The starting design is an antibody Fv that sits across two neighbouring patches of a DUF4258 domain-containing protein from Roseateles.

Target: MTFKKFSIPQLERHIRRIVAQPTRVLWTRHAKQRMRQRHVSLEDALECLRKGRIGLPPEVDIPSARLICRLQWYGAARNVQVCVALDDEDPELIVVTVIA

Starting design: VH: DVQLQESGPSLVKPSQTLSLTCSVTGDSIEFDGWSWIRKFPGNRLEYMGFVDMLGNAYYNPSLKSRISITRDTSKNQYYLDLNSVTTEDTATYYCANYNLEYWGQGTLVTVSA VL: DIVLTQSPATLSVTPGNSVSLSCRASQSIKKYLHWYQQKSHESPRLLIKYASQLLSGIPSRFSGSGSGTDFTLSINSVETEDFGMYFCQQGKTNPYTFGGGTKLEIK

Backbone model:
């Protein structure tokens, strides 16, 4: 619930803090499949999490109550977007999907 | 469906290097951290260290001068090297992911002359 | 190193009764305390992460509580498959450490 009250800059700072400890980033099977299909490396996705911006308002995923953020970063001459889920109860960052 | 399997020698002589391989199936090792844990006779567990998804290793300070944990993402394997072993290194060695949710079956390594 | 002290060392129980296992940390580990079960000739099995979060597939008779230095694993109505070793583990501070274990055995 706390993350619903965060501003976009606060969410971005929080995500960057988690990504500084990369073992706290959990990659879903779907996200890994998308990265393979779209030829997005782990390094590219992490750079998006480290430097990307949240351009659209975050949305609550109703079934999980998680806050979904989409970060966007233009790296390696292509637009990479990484969708992450934040849960007040988990210290980890969940990568839901990758768009490129 | 993630499965981990330790492999390597079951008997190592003192002063030698203990070398183990963890083979991972069902998922790529690229997207997680990977740990080594050992269990001594008498049920004492020791966390030995891990390698993260960027290839950086982090070791228990008690082992730092003797331990190396590395990985090979192309083979989907990661490795333990423990130098200069003594009989006190006799233990069952386990591989596991960083969060210790997935474990190998364990392999007993005996250090004996 | 953060020392985790588990008590009792051995706990004898008749199936159907409830038990509590204690884990005490030598300094605050907040909620970075995890519980494992290990049966004879098997690998450890993660039961509870972050003090109280039950993993998928673990029976609801298992629960965890605590934060800081004092943690409890509770088993409501012990079943015969629950006998074995139980370990706590802290994941806050390097080196990560395990408790000495509690053996849960049939009375």
């Amino acid at each position: 619930m706390t993350f619903k009250k965060f501003s976009i800059p606060q969410l971005e700072r929080h995500i960057r803090r988690i990504v500084a400890q990369p073992t706290r980033v959990l990659w879903t099977r779907h996200a890994k499949q998308r990265m393979r299909q779209r030829h997005v490396s782990l390094e590219d996705a992490l750079e998006c999490l480290r430097k990307g911006r949240i351009g659209l308002p975050p949305e609550v995923d109703i079934p999980s109550a998680r806050l979904i953020c989409r970060l966007q970063w233009y790296g390696a001459a292509r637009n990479v977007q990484v969708c992450v889920a934040l849960d007040d109860e988990d210290p980890e960052l969940i990568v839901v999907t990758v768009i490129a | 469906d993630v499965q981990l399997q330790e492999s390597g020698p079951s008997l190592v002589k003192p002063s030698q290097t203990l070398s183990l391989t963890c083979s991972v199936t069902g998922d790529s090792i690229e997207f997680d951290g990977w740990s080594w844990i050992r269990k001594f006779p008498g049920n004492r567990l020791e966390y030995m260290g891990f390698v993260d998804m960027l290839g950086n290793a982090y070791y228990n300070p008690s082992l730092k001068s003797r331990i190396s944990i590395t990985r090979d993402t192309s083979k989907n394997q990661y490795y333990l090297d423990l130098n200069s072993v003594t009989t006190e290194d006799t233990a069952t060695y386990y591989c596991a992911n960083y969060n210790l949710e997935y474990w190998g079956q364990g392999t007993l390594v005996t250090v004996s002359a | 190193d953060i020392v985790l002290t588990q008590s009792p060392a051995t706990l004898s129980v008749t199936p159907g009764n409830s038990v509590s296992l204690s884990c005490r940390a030598s300094q605050s580990i907040k909620k970075y305390l995890h519980w494992y079960q290990q049966k004879s000739h098997e690998s450890p099995r993660l039961l509870i992460k972050y003090a109280s979060q039950l993993l998928s597939g673990i029976p609801s008779r298992f629960s965890g509580s605590g934060s800081g230095t004092d943690f409890t694993l509770s088993i409501n109505s012990v079943e015969t498959e629950d006998f074995g070793m139980y370990f706590c583990q802290q994941g806050k501070t390097n080196p990560y450490t395990f408790g000495g274990g509690t053996k849960l055995e049939i009375k």

Numbering runs sequentially along each chain. Antibody residues are marked VH or VL, and all others belong to the target.

In CDR-H1, VH Phe31 nestles among Trp27, Lys32, Met35 and Leu42, while VH Asp27 forms a salt bridge with Lys32. CDR-H2 and CDR-H3 cover the helical residues Pro22 and Thr23. CDR-L2 meets the largely acidic loop from Glu89 to Glu92. Every structure and effect described here comes from comparing computed models, and none is measured.

## Round 1: VH 98 and VL 32

The changes are VH Tyr98 to Phe and VL Tyr32 to Lys. The first tyrosine, in CDR-H3, rests on Thr23; the second, in CDR-L1, grazes Arg24 and Pro91. The variant is predicted to be a far weaker binder than the starting design, which remains the running best. No reliable pose emerges. Lysine may repel Arg24, but the lost hydroxyl at VH 98 could also matter.

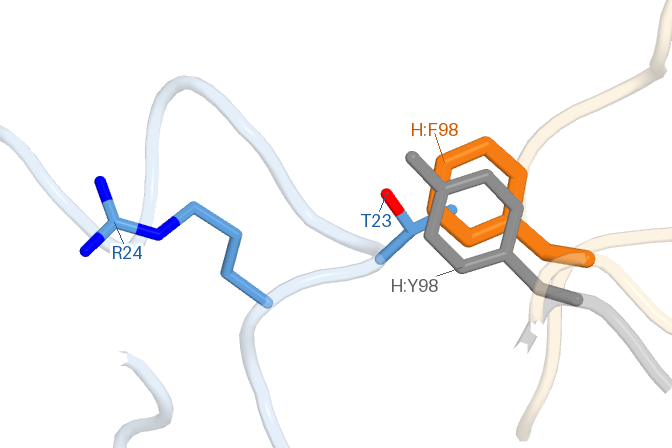
VH Tyr98 to Phe beside Thr23 and Arg24, with the old side chain gray, the new one orange and target residues blue. These views use one predicted model apiece and draw its polar contacts as dashes; the discussion ignores those that don't recur across predictions.

## Round 2: VH 52 and VH 98

VH Asp52 to Glu lengthens a CDR-H2 residue that skims Pro22 and Thr23, and VH Tyr98 to Asp removes the ring on Thr23. Predicted affinity falls steeply. The complex has no dependable arrangement, perhaps because acidic groups are costly to desolvate against these uncharged residues.

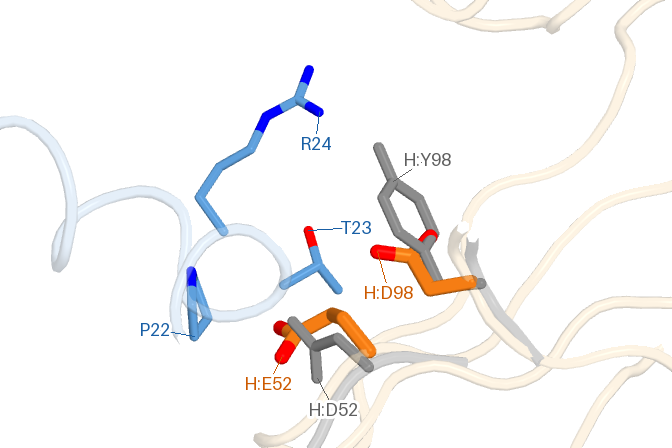
VH Tyr98 to Asp and VH Asp52 to Glu, laid onto the earlier pose, with Pro22, Thr23 and Arg24.

## Round 3: VH 30 and VL 94

VH Glu30 to Ile alters a residue lying against Leu42. It comes with VL Asn94 to Leu, at a CDR-L3 position without lasting target contact. This binder is expected to hold the target far less avidly than the running best. Its placement is uncertain, and the old contacts do not explain why.

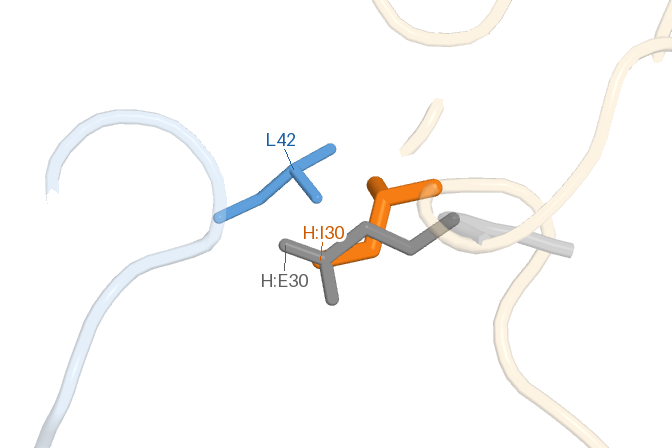
VH Glu30 to Ile near Leu42.

## Round 4: VH 50 and VH 53

VH Phe50 to Gln and VH Met53 to Ile both fall in CDR-H2, where the phenylalanine touches Thr23 and the methionine covers Pro22 and Thr23. The variant is modelled as much the weaker binder, with no trustworthy pose. Trading a ring for a flexible amide may loosen the loop's support, though the two changes cannot be separated.

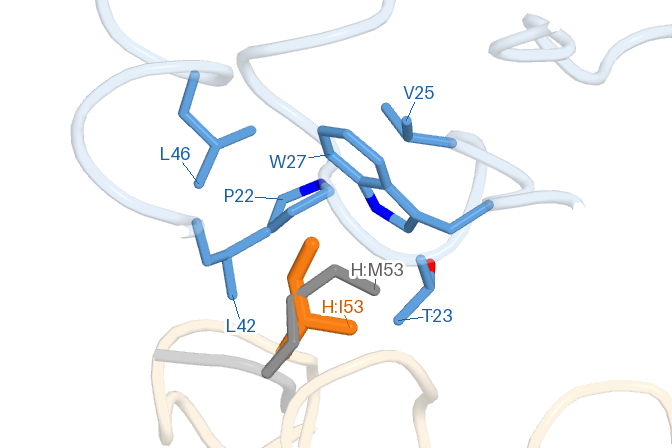
VH Met53 to Ile with Pro22, Thr23, Leu42 and Leu46.

## Round 5: VH 53 and VL 32

VH Met53 to Ile, over Pro22 and Thr23, is now paired with VL Tyr32 to Glu, at the edge of Arg24 and Pro91. Predicted affinity rises, and this becomes the running best.

VH Ile53 packs against Pro22, Leu42 and Leu46, and VL Glu32 forms a salt bridge with Arg24. VL Tyr50 adds contact with Asp90, while VH Phe50 leaves Thr23. Both a matched charge and wider hydrophobic contact plausibly help. Isoleucine alone is therefore an unlikely explanation for round 4.

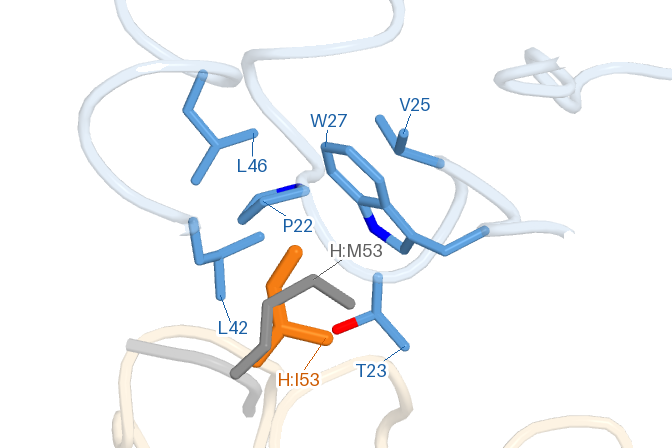
VH Met53 to Ile among Pro22, Thr23, Val25, Trp27, Leu42 and Leu46.

## Round 6: VH 31 and VH 33

VH Phe31 to Trp enlarges the ring among Trp27, Lys32, Met35 and Leu42. VH Gly33 to Ala adds a methyl group where the loop brushes Thr23. The pair should bind far less avidly than the running best, and the model finds no settled pose. Either the larger ring or the loss of glycine's compactness and backbone freedom could be responsible.

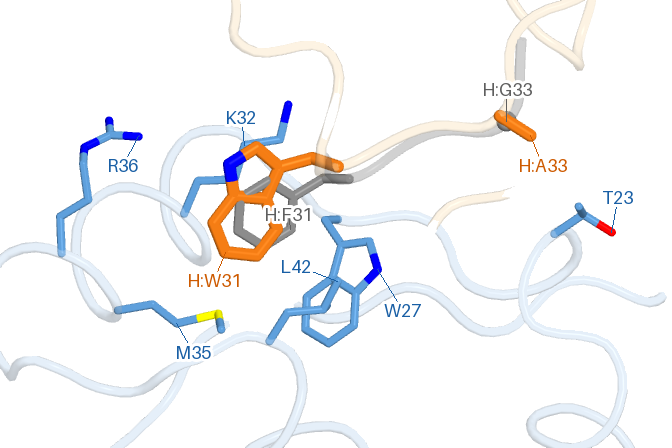
VH Phe31 to Trp and VH Gly33 to Ala with Thr23, Trp27, Lys32, Met35 and Leu42.

## Round 7: VH 31 and VL 92

VH Phe31 to Leu removes the ring from that same pocket, and VL Lys92 to Asn replaces a CDR-L3 residue just reaching Arg24. The result is a far weaker predicted binder, without a reliable pose. Leucine is hydrophobic, but may lack the broad, flat face this pocket seems to suit.

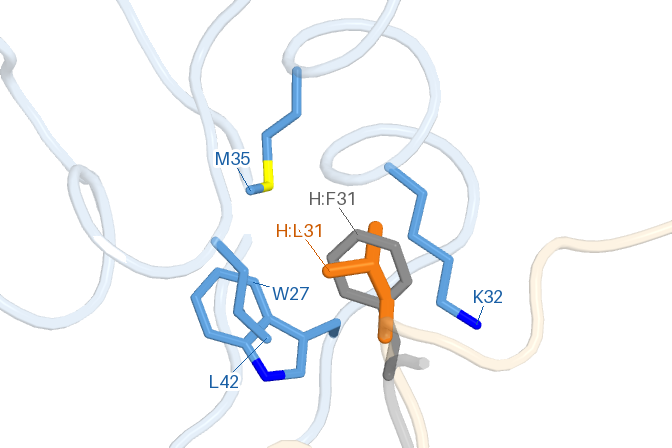
VH Phe31 to Leu with Trp27, Lys32, Met35 and Leu42.

## Round 8: VH 52 and VL 53

VH Asp52 to Lys reverses a charge beside Pro22 and Thr23. VL Gln53 to Lys adds one where the running best only grazes Glu89 and Asp90. Computed affinity drops sharply, and the docking is unresolved. Lysine looks well matched to the acidic loop, so suspicion leans toward VH 52, without proof.

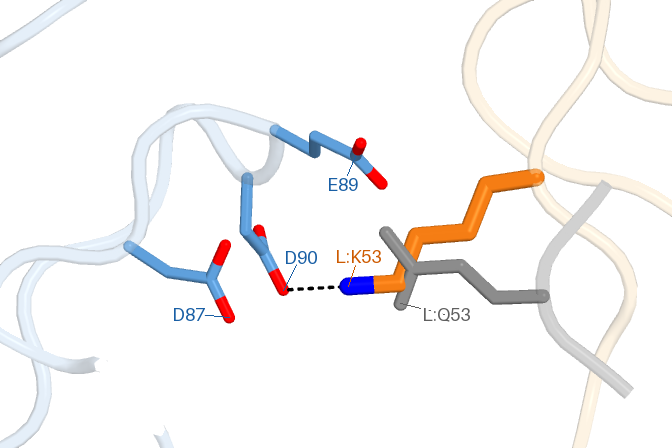
VL Gln53 to Lys near Asp87, Glu89 and Asp90.

## Round 9: VL 50 and VL 91

The changes are VL Tyr50 to Ser and VL Gly91 to Pro. The tyrosine lies across Asp90, Pro91 and Glu92 and hydrogen-bonds to Glu92; the glycine's backbone hydrogen-bonds to Arg24. The variant should bind less avidly than the running best.

Proline keeps the backbone bond, but serine makes no persistent contact. The likelier cost is the missing ring, since serine's hydroxyl lacks tyrosine's reach.

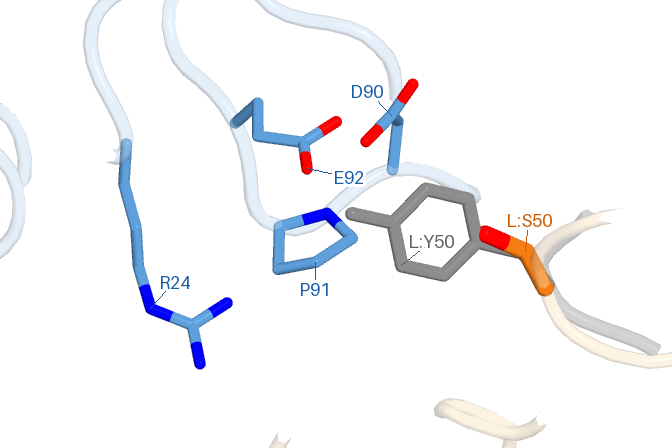
VL Tyr50 to Ser with Arg24, Asp90, Pro91 and Glu92.

## Round 10: VH 57 and VL 32

VH Ala57 to Thr affects a position with no regular target contact, while VL Glu32 to Tyr replaces the salt-bridge partner of Arg24. This is predicted to be much the weaker binder.

The threonine stays clear of the target, and the tyrosine leans on Arg24 and Pro91. As only VL 32 changes its contacts, the ion pair appears to be worth more than aromatic packing here.

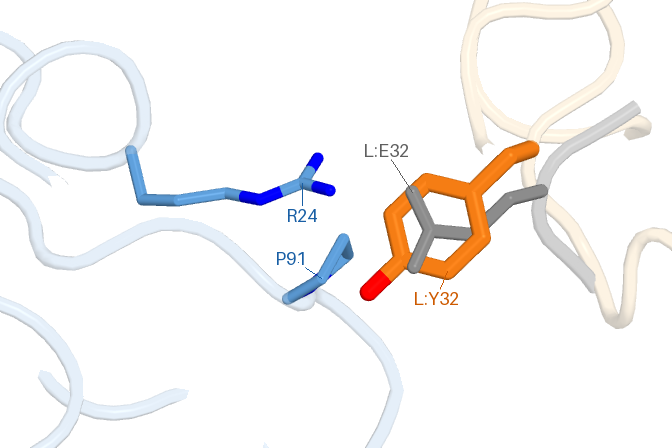
VL Glu32 to Tyr beside Arg24 and Pro91.

## Round 11: VH 31 and VL 50

VH Phe31 to Glu and VL Tyr50 to Lys put charges in place of two rings, one in the Trp27 pocket and one on the loop around Pro91. Modelled affinity falls heavily, and no convincing pose remains. Although Lys32 and Glu92 offer opposite charges nearby, these probably cannot repay the lost packing.

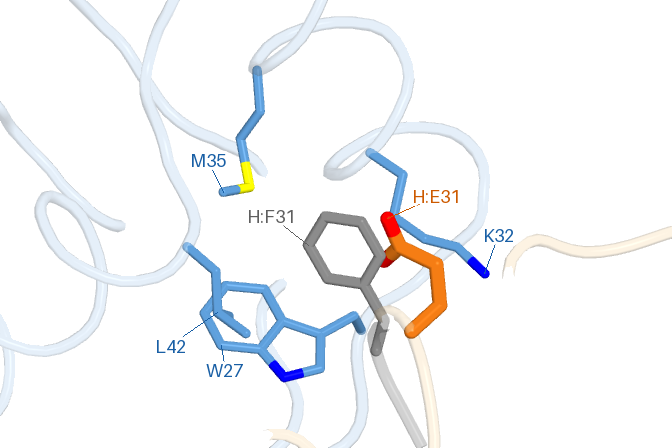
VH Phe31 to Glu, laid onto the earlier pose, with Trp27, Lys32, Met35 and Leu42.

## Round 12: VH 31 and VH 99

VH Phe31 to Trp returns to the Trp27 pocket, this time with VH Asn99 to Arg, at a CDR-H3 position in faint contact with Leu26 and Glu92. The binder should hold the target more avidly, and it takes over as the running best.

Tryptophan keeps all of phenylalanine's partners. Arginine lies against Leu26 and Glu92, forms a salt bridge with Glu92 and hydrogen-bonds to the Thr23 backbone. VH Ile53 also gains a backbone hydrogen bond to Thr23. Arginine's reach may explain much of the gain, though it is not isolated. That tryptophan fits here points toward VH Ala33 as the difficulty in round 6.

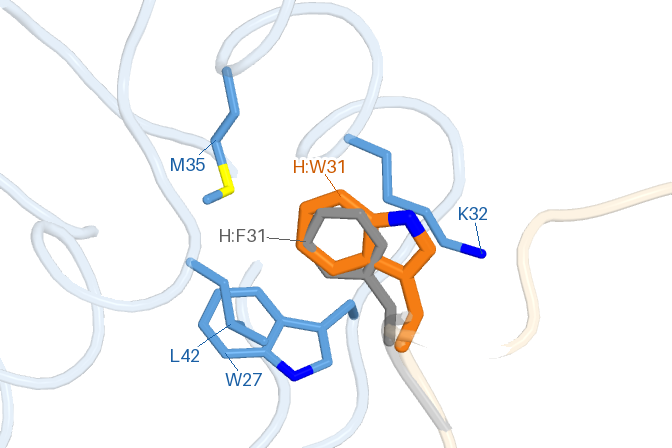
VH Phe31 to Trp among Trp27, Lys32, Met35 and Leu42.

## Round 13: VH 99 and VL 32

VH Arg99 to Asn and VL Glu32 to Tyr restore the original residues at the positions paired with Glu92 and Arg24. The variant is a far weaker binder in the prediction.

Asparagine only skims Leu26 and Glu92, and tyrosine again rests on Arg24 and Pro91. Losing both salt bridges and the bond to the Thr23 backbone is the likely cause, and VH Trp31 does not compensate.

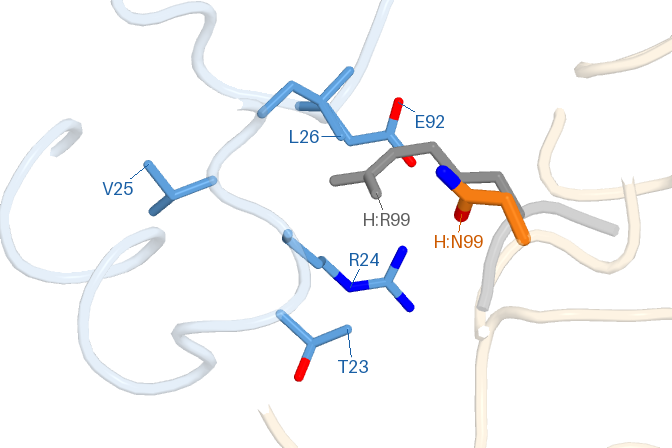
VH Arg99 to Asn with Thr23, Leu26 and Glu92.

## Round 14: VH 52 and VH 98

VH Asp52 to Leu and VH Tyr98 to Leu replace a marginal contact with Pro22 and Thr23 and a firmer one with Thr23. Expected affinity is sharply down, with no clear binding mode. Simple hydrophobicity seems insufficient here; the original side chains may help shape their loops.

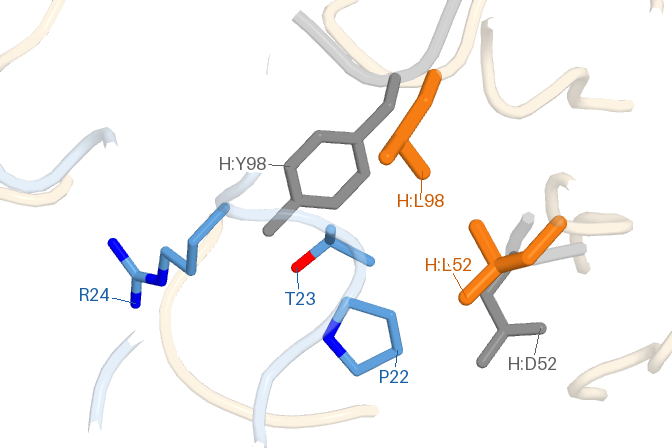
VH Asp52 to Leu and VH Tyr98 to Leu near Pro22, Thr23 and Arg24.

## Round 15: VH 98 and VL 91

VH Tyr98 to Ile changes the residue on Thr23, and VL Gly91 to Thr the one whose backbone bonds to Arg24. The pair is expected to bind less avidly than the running best.

Both contacts survive, and VH Phe50 returns to Thr23. However, VH Ile53 and VH Arg99 lose their hydrogen bonds to Thr23, and the arginine no longer packs against Glu92. Either change may have nudged these neighbours out of register.

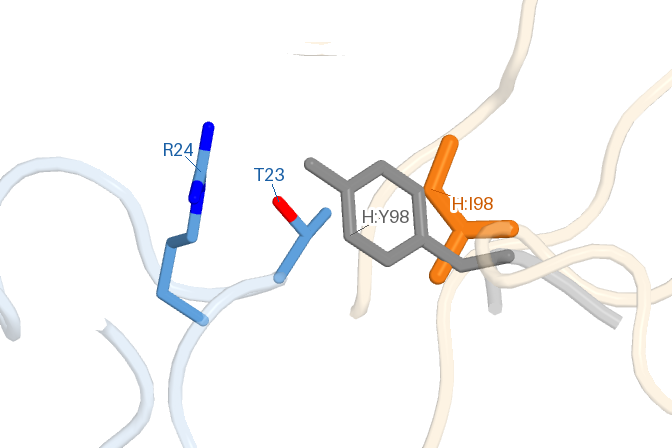
VH Tyr98 to Ile beside Thr23 and Arg24.

## Round 16: VH 52 and VL 53

VH Asp52 to Thr, at the margin of Pro22 and Thr23, accompanies VL Gln53 to Asn. In the running best, that glutamine hydrogen-bonds to the Glu89 backbone. The variant is modelled as the weaker binder.

Threonine just brushes Thr23, and asparagine, one carbon shorter than glutamine, seems unable to reach far enough for the bond. The pose survives, suggesting that VH 52 accepts a small polar residue more readily than the larger ones tried.

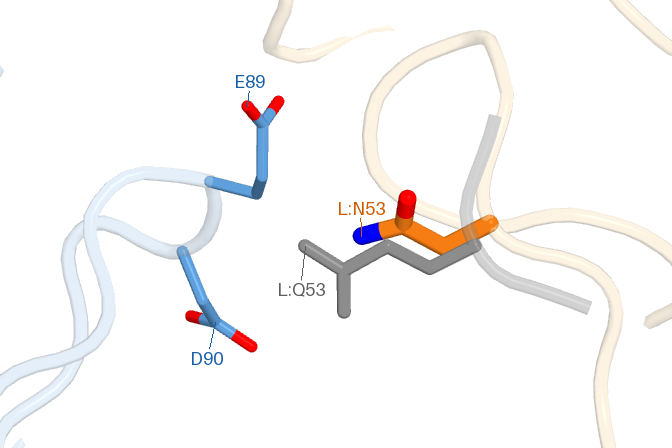
VL Gln53 to Asn near Glu89 and Asp90.

## Round 17: VH 53 and VL 31

The changes are VH Ile53 to Phe and VL Lys31 to His. The isoleucine touches Pro22 and Thr23, with a backbone bond to the latter, and the lysine forms a salt bridge with Glu89. Predicted affinity declines steeply.

Phenylalanine spreads over Pro22, Val25, Trp27 and Leu46 but loses the Thr23 bond, and histidine hardly reaches Glu89. VH Phe50 gains contact with Thr23 and VH Asp52 with Pro22, while the hydrogen bonds from VL Gln53 and VL Gly91 disappear. The bulky ring may shift the Fv, trading polar anchors for packing.

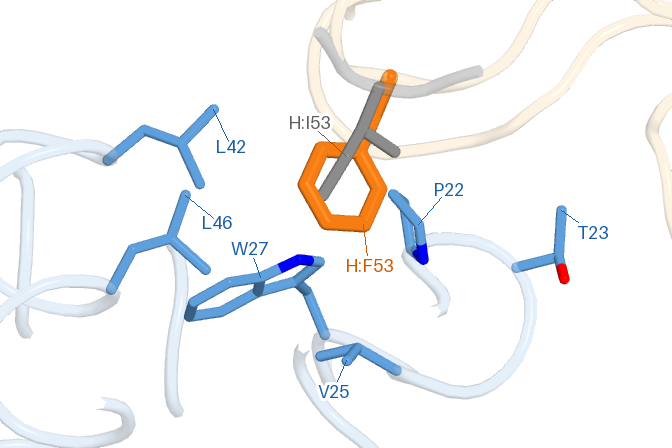
VH Ile53 to Phe with Pro22, Thr23, Val25, Trp27 and Leu46.

## Round 18: VH 30 and VL 29

VH Glu30 to Ile replaces a residue that now only grazes Leu42, and VL Ile29 to Val trims one with no sustained target contact. The binder should hold the target more avidly, and it becomes the running best.

Neither new side chain gains a contact, though VL Glu32 now also packs against Pro91. A subtle settling of CDR-L1 is possible, but the contacts do not establish the cause. The opposite result in round 3 may reflect VL Leu94 or the different background.

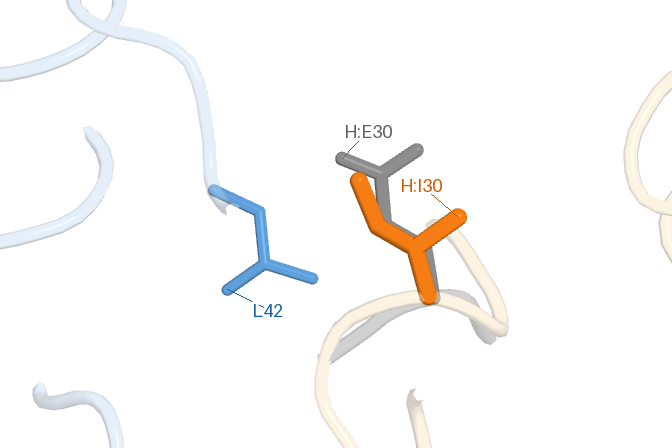
VH Glu30 to Ile next to Leu42.

## The resulting design

The best design overall is that of round 18, with a confidently modelled interface and far stronger predicted binding than the start. It carries VH Ile30, Trp31, Ile53 and Arg99, and VL Val29 and Glu32.

Final design: VH: DVQLQESGPSLVKPSQTLSLTCSVTGDSIIWDGWSWIRKFPGNRLEYMGFVDILGNAYYNPSLKSRISITRDTSKNQYYLDLNSVTTEDTATYYCANYRLEYWGQGTLVTVSA VL: DIVLTQSPATLSVTPGNSVSLSCRASQSVKKELHWYQQKSHESPRLLIKYASQLLSGIPSRFSGSGSGTDFTLSINSVETEDFGMYFCQQGKTNPYTFGGGTKLEIK

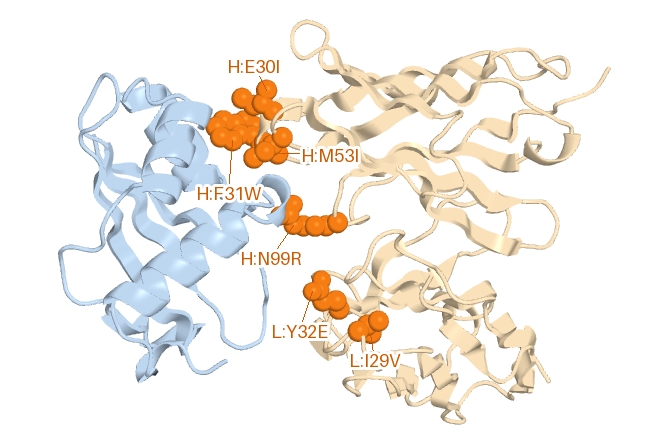
The whole final complex, target pale blue and binder pale orange, with side chains that differ from the start as orange spheres.

## What the target asks of a binder

The predictions favor two aromatic anchors: tryptophan or phenylalanine at VH 31, among Trp27, Lys32, Met35 and Leu42, and tyrosine at VL 50, on the loop around Pro91. Around them sit matched charges, with VL Glu32 facing Arg24, VH Arg99 facing Glu92 and VH Asp27 facing Lys32. Pro22 and Thr23 are covered by aliphatic side chains at VH 53 and VH 54 and by VH Tyr98, while VL Gly91 offers its backbone to Arg24.

Because the changes come in pairs, the cautions are inferences. The models argue against small or charged replacements for the anchors, tyrosine or lysine at VL 32, larger residues at VH 33 and VH 52, and replacing VH Tyr98. They also disfavor extra bulk at VH 53 and shorter side chains at VL 31 and VL 53, where these cost polar bonds to the target.